Scientist: How does a minibinder grip a largely helical surface where oily side chains lie among charged ones? The target is a bacterial DNA-binding transcriptional regulator of the ArsR family.

Target sequence: MPKRAGEESGSADAALDGVFHALSDPTRRQVVERLGQGPATTSDLARPFDMALPSFTQHLTVLERSGLVTSEKKGRVRTYRLATQPLERVDTWLAVQRTRWTRRLDQLDSLLYDLKEQQR

Starting binder, 71 residues: SISEESLKELLRMMESMEEAFEGVEPGNIEKILRVFRSQKKKVEDSPLSESMKAFLYFFLFISVVRVLSRS

Predicted starting complex, target first:
Amino acid sequence: MPKRAGEESGSADAALDGVFHALSDPTRRQVVERLGQGPATTSDLARPFDMALPSFTQHLTVLERSGLVTSEKKGRVRTYRLATQPLERVDTWLAVQRTRWTRRLDQLDSLLYDLKEQQR
Amino acid sequence: SISEESLKELLRMMESMEEAFEGVEPGNIEKILRVFRSQKKKVEDSPLSESMKAFLYFFLFISVVRVLSRS
Repeated sequence: MPKRAGEESGSADAALDGVFHALSDPTRRQVVERLGQGPATTSDLARPFDMALPSFTQHLTVLERSGLVTSEKKGRVRTYRLATQPLERVDTWLAVQRTRWTRRLDQLDSLLYDLKEQQR
Repeated sequence: SISEESLKELLRMMESMEEAFEGVEPGNIEKILRVFRSQKKKVEDSPLSESMKAFLYFFLFISVVRVLSRS
């Protein structure tokens, strides 16, 4: 396996890497889907998951650092909501990077084909 | 802005892509290539924006690398 394949994913721009990292986890994807339906408190978001609240809150921290969610504290209650701005920024960057990623997928296709032929 | 429907579809396609690579052995290159090409076509044919498609292409790339790295 070429070492480049794993390292190539890490060379994408920082905005894409941040959003990808945030969405690579099933728990965080479920949280984002729920917030797509409207704002929710930490307790509301945590309720479906069988994990300790501090462990769950780490997922919210990752999402907030990626910019996919924002929160506001009013009194003792913290409410989270979906932020679309990071995906809009990724949209702008991806328009600039689209040729690059098409080329990378073509290169991956060729690599897989060559590897397949070596196994014949 | 991103609609709830588009976001839901993006997340659904990410889950479907992960499921497509489940149980695929890193040594079975022919299967990896078949799944890769199938998933690439599904993204190409989807109603998502070009930017969401590009994000899914990135996710597809990483998915293949993750399978190949499991050996």

Colleague: It has to cover nonpolar surface without leaving charges stranded away from water or a partner. All structures and binding effects here are computed, not measured. Each round alters the template, meaning the best design so far.

Scientist: What does K40→R do in the binder's second helix?

Colleague: It ranks about the same, so the template stays. Arginine keeps lysine's salt bridge to target D106, adding a hydrogen bond to the T102 backbone and packing against L105. Packing lost elsewhere, on target F20 and D91, may offset this.

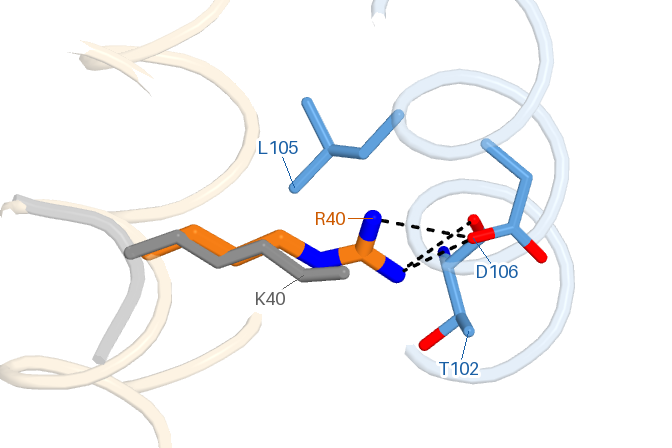
K40→R beside target T102, L105 and D106, with the old side chain gray, the new one orange and target residues blue. Throughout, dashed lines are the polar contacts of just the one model drawn; only those that persist from model to model count as bonds in the text.

Scientist: And R37→I together with F55→V?

Colleague: The pair ranks far worse. In the template, R37 of helix 2 pairs with target D109, while F55 of helix 3 rests against target L16, V19, F20 and L23. The variant cannot be placed reliably, and either substitution could be responsible.

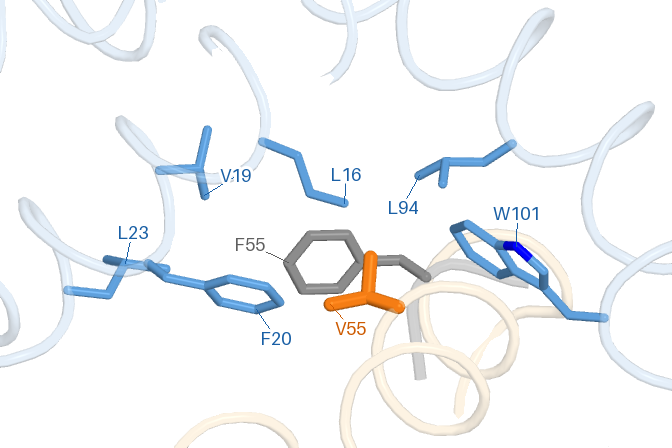
F55→V among target L16, V19, F20, L23, L94 and W101.

Scientist: What about E50→W with S51→R, in helix 3?

Colleague: Predicted affinity is lower. Position 50 trades a salt bridge with target R98 for packing against L94, A95 and R98. Position 51 trades a hydrogen bond to target D91 for a salt bridge. The new contacts look reasonable and do not explain the decline.

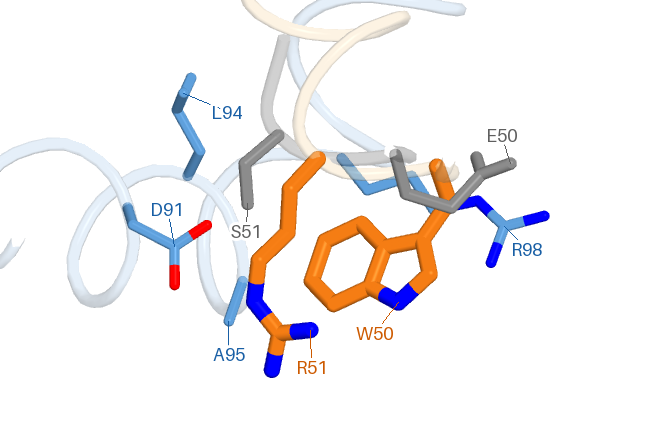
E50→W and S51→R near target D91, L94, A95 and R98.

Scientist: How does F55→S fare?

Colleague: It is predicted to bind far worse, with no dependable binding arrangement. Small, polar serine presumably cannot replace the ring that covers target L16, V19, F20 and L23.

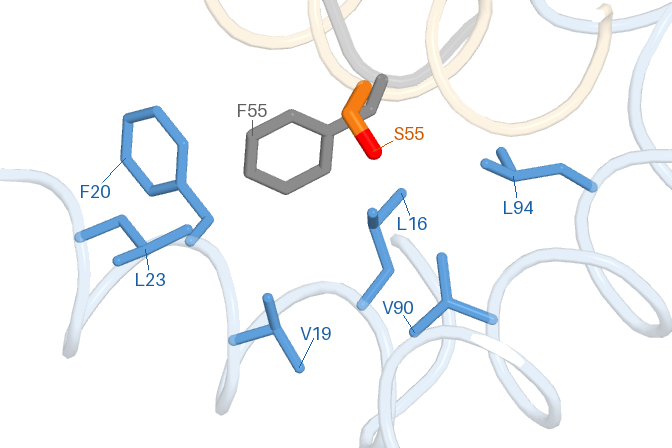
F55→S, overlaid on the template's pose, with target L16, V19, F20, L23, V90 and L94.

Scientist: And G27→N, in the loop before helix 2?

Colleague: The ranking is essentially unchanged. Both residues hydrogen-bond to target Q119 through their backbone, which may be why the side chain matters little.

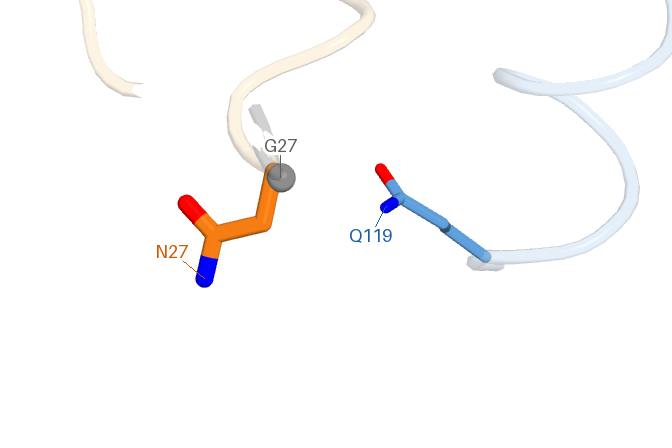
G27→N next to target Q119.

Scientist: What happens with E15→T in helix 1?

Colleague: It ranks better and becomes the template. Glutamate's salt bridge to target R29 gives way to a hydrogen bond from threonine. Binder E18 already pairs with that arginine, so a compact neutral partner may suit it better than a second acid.

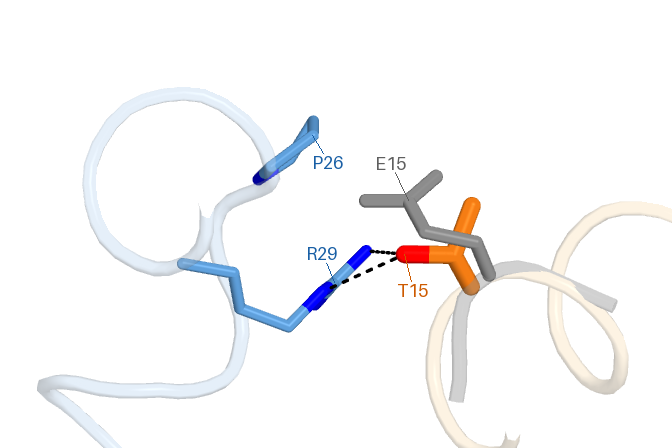
E15→T with target P26 and R29.

Scientist: What does F55→Q do to that template?

Colleague: Predicted affinity is far lower, and the binder's placement becomes uncertain. Here phenylalanine touches target L94 as well as L16, V19, F20 and L23. Glutamine is longer than serine but also polar, suggesting that this patch needs nonpolar bulk.

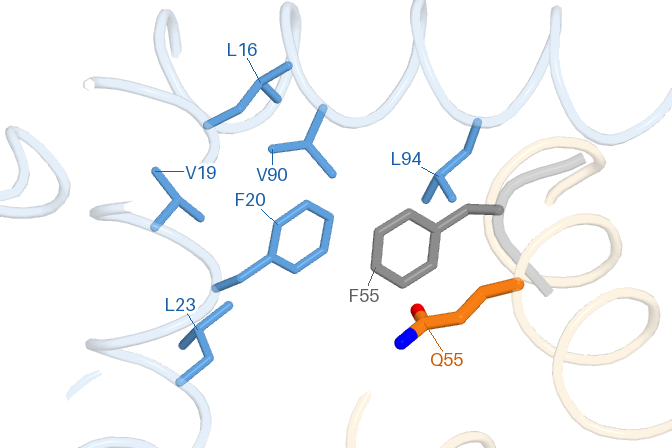
F55→Q facing target L16, V19, F20, L23, V90 and L94.

Scientist: And L11→D in helix 1?

Colleague: That ranks far worse. Leucine lies against target L23, R29, V32 and E33. Aspartate forms a salt bridge with R29, but gives up the packing and brings its negative charge close to E33. Those costs probably outweigh the new pairing.

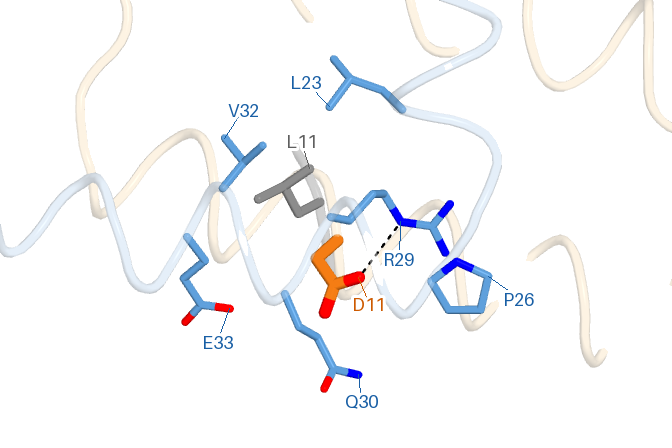
L11→D amid target L23, R29, V32 and E33.

Scientist: How about I29→V in helix 2 with F58→W in helix 3?

Colleague: Predicted binding is about level, so neither is kept. Valine retains isoleucine's contacts with target L112, L115, K116 and Q119. Tryptophan stays against target F20 and W101, though it loses phenylalanine's contacts with P2 and L16.

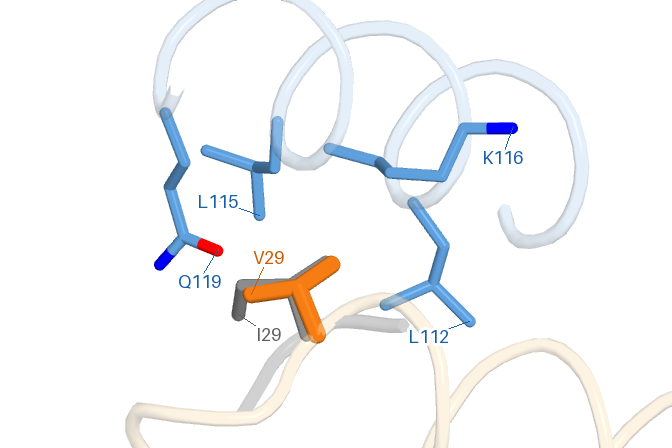
I29→V beside target L112, L115, K116 and Q119.

Scientist: What comes of a round combining L33→R and E50→D?

Colleague: Predicted affinity is higher, and both enter the template. In helix 2, arginine preserves leucine's packing against target L112 and Y113 and turns a simple contact with D109 into a salt bridge. Aspartate forms a salt bridge with target R98, which E50 only touches in the preceding template. Binder K40 loses its bridge to target D106. The new charge pairs plausibly help, but neither substitution can be credited alone.

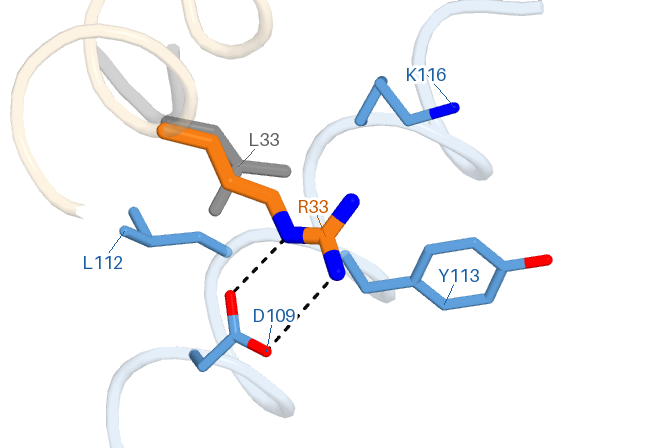
L33→R with target D109, L112, Y113 and K116.

Scientist: And F58→R?

Colleague: It is predicted to bind far better and is carried forward. Like phenylalanine, arginine lies against target F20 and W101, but it also forms a salt bridge with D17. The likely advantage is that its hydrocarbon stem preserves packing while its tip meets an acid, which neither phenylalanine nor tryptophan can pair with by charge.

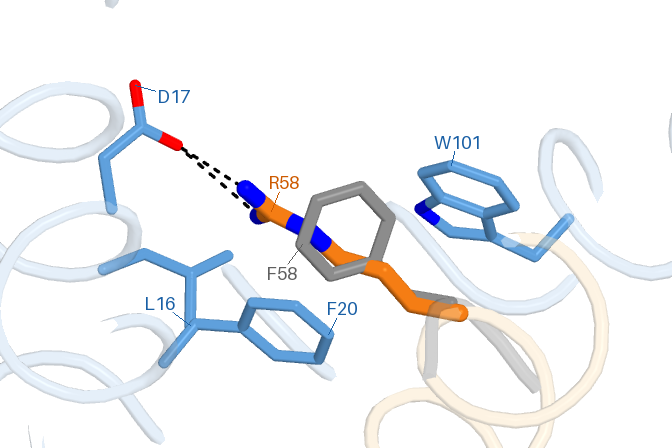
F58→R among target L16, D17, F20 and W101.

Scientist: What does L7→F do in helix 1?

Colleague: The ranking hardly moves, and leucine stays. It touches target L82 and L87, while the ring also reaches L23, V32 and T84. Broader contact need not raise predicted affinity.

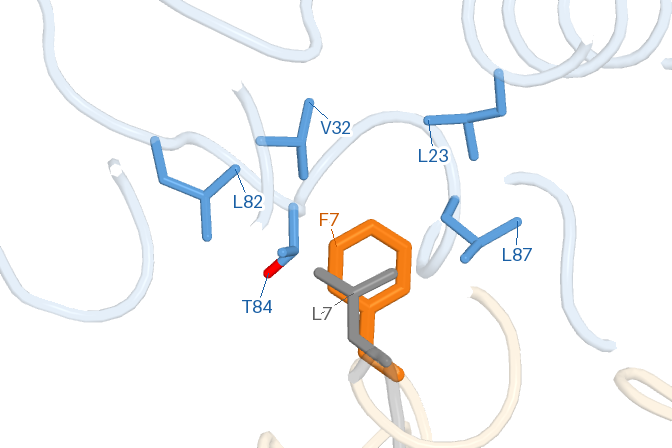
L7→F near target L23, V32, L82, T84 and L87.

Scientist: And V65→M, late in helix 3?

Colleague: Predicted affinity is much the same. Valine has no consistent contact with the target, and methionine only grazes its L108, probably too lightly to matter.

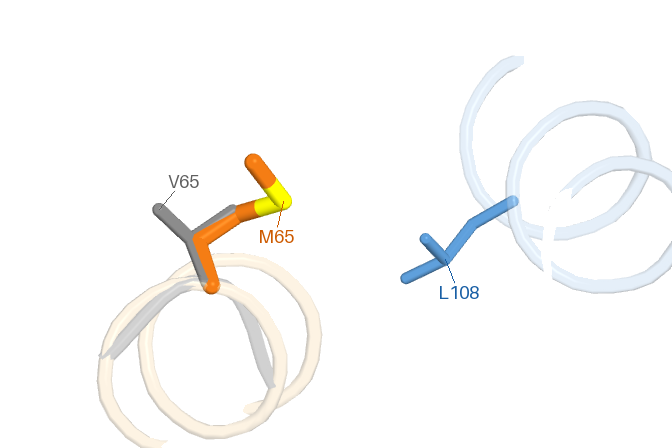
V65→M near target L108.

Scientist: How does S51→W fare?

Colleague: It ranks far worse. Serine hydrogen-bonds to both the backbone and side chain of target D91. Tryptophan packs against target L87 and L94 but loses those bonds, and binder A54 and F55 lose contact with that same L94. The bulky ring seems to disturb a close fit, and the earlier decline with arginine here is compatible with that, though it involves a second substitution.

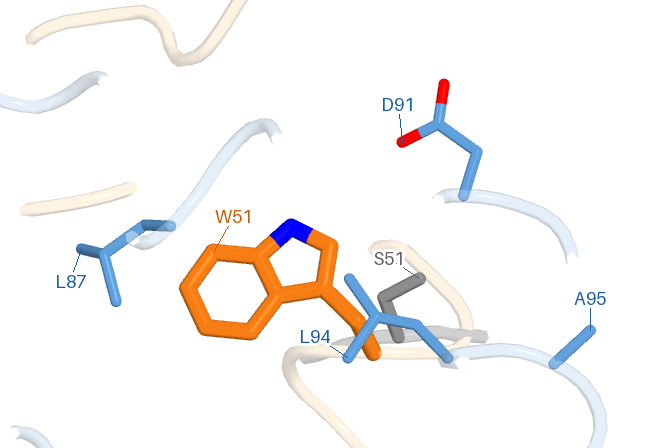
S51→W with target L87, D91, L94 and A95.

Scientist: What about N28→D in the loop before helix 2?

Colleague: It ranks about level with the template. Neither residue engages the target steadily, so the added charge apparently has little to act on.

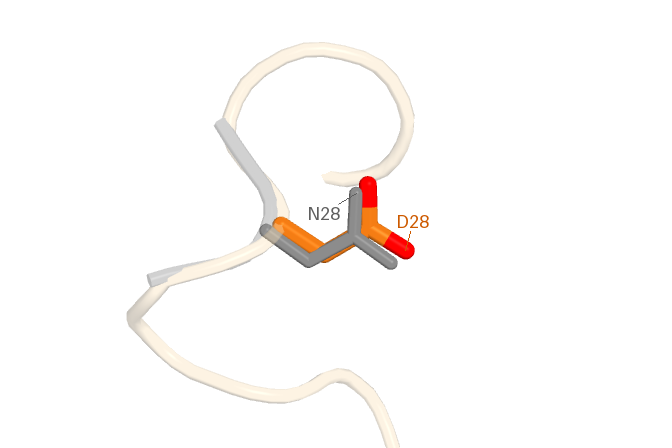
N28→D, with no target residue close enough to be drawn.

Scientist: And I29→A?

Colleague: Predicted binding is about unchanged, so isoleucine remains. Alanine loses target L112 but still touches L115 and K116, and its backbone hydrogen-bonds to Q119. Binder K40 also regains its bridge to target D106. Together with the valine variant, this suggests that position 29 tolerates smaller side chains.

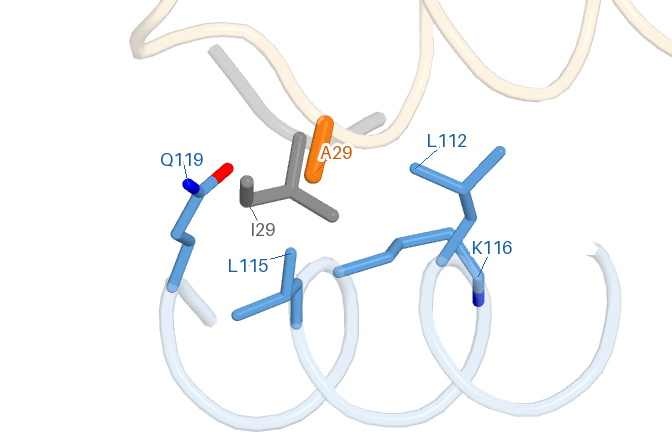
I29→A beside target L112, L115, K116 and Q119.

Scientist: Which design ranks best overall?

Colleague: The one carrying E15→T, L33→R, E50→D and F58→R, which is predicted to bind far better than the start.

Its sequence: SISEESLKELLRMMTSMEEAFEGVEPGNIEKIRRVFRSQKKKVEDSPLSDSMKAFLYRFLFISVVRVLSRS

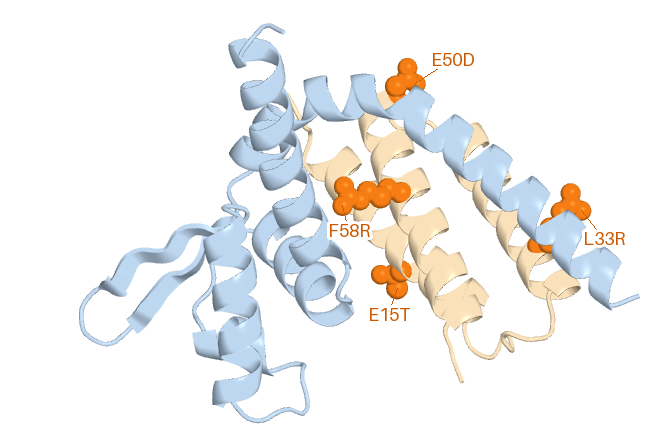
The whole final complex, target pale blue and binder pale orange, with E15→T, L33→R, E50→D and F58→R as orange spheres.

Scientist: So what does this target want from a binder?

Colleague: The predictions favor a nonpolar core with well-matched polar partners around it. Binder F55 covers the patch around target F20, and binder L11 lies against target L23 and V32. Binder F36, F61 and V64 cover the stretch from target L105 to L112, although no round tests them.

Where a target acid borders nonpolar surface, arginine can serve both, most clearly at binder position 58 beside target D17. Binder R33 and D50, facing target D109 and R98, are favored as a pair. Small hydrogen-bonding side chains suit binder positions 15 and 51, opposite target R29 and D91.

The predictions argue against polar replacements for binder F55, an acid at position 11 and bulk at 51. They show little gain from larger side chains at 7 and 65, or from the loop substitutions at 27 and 28. Their strongest reward goes to a complementary charge added while the existing packing is preserved.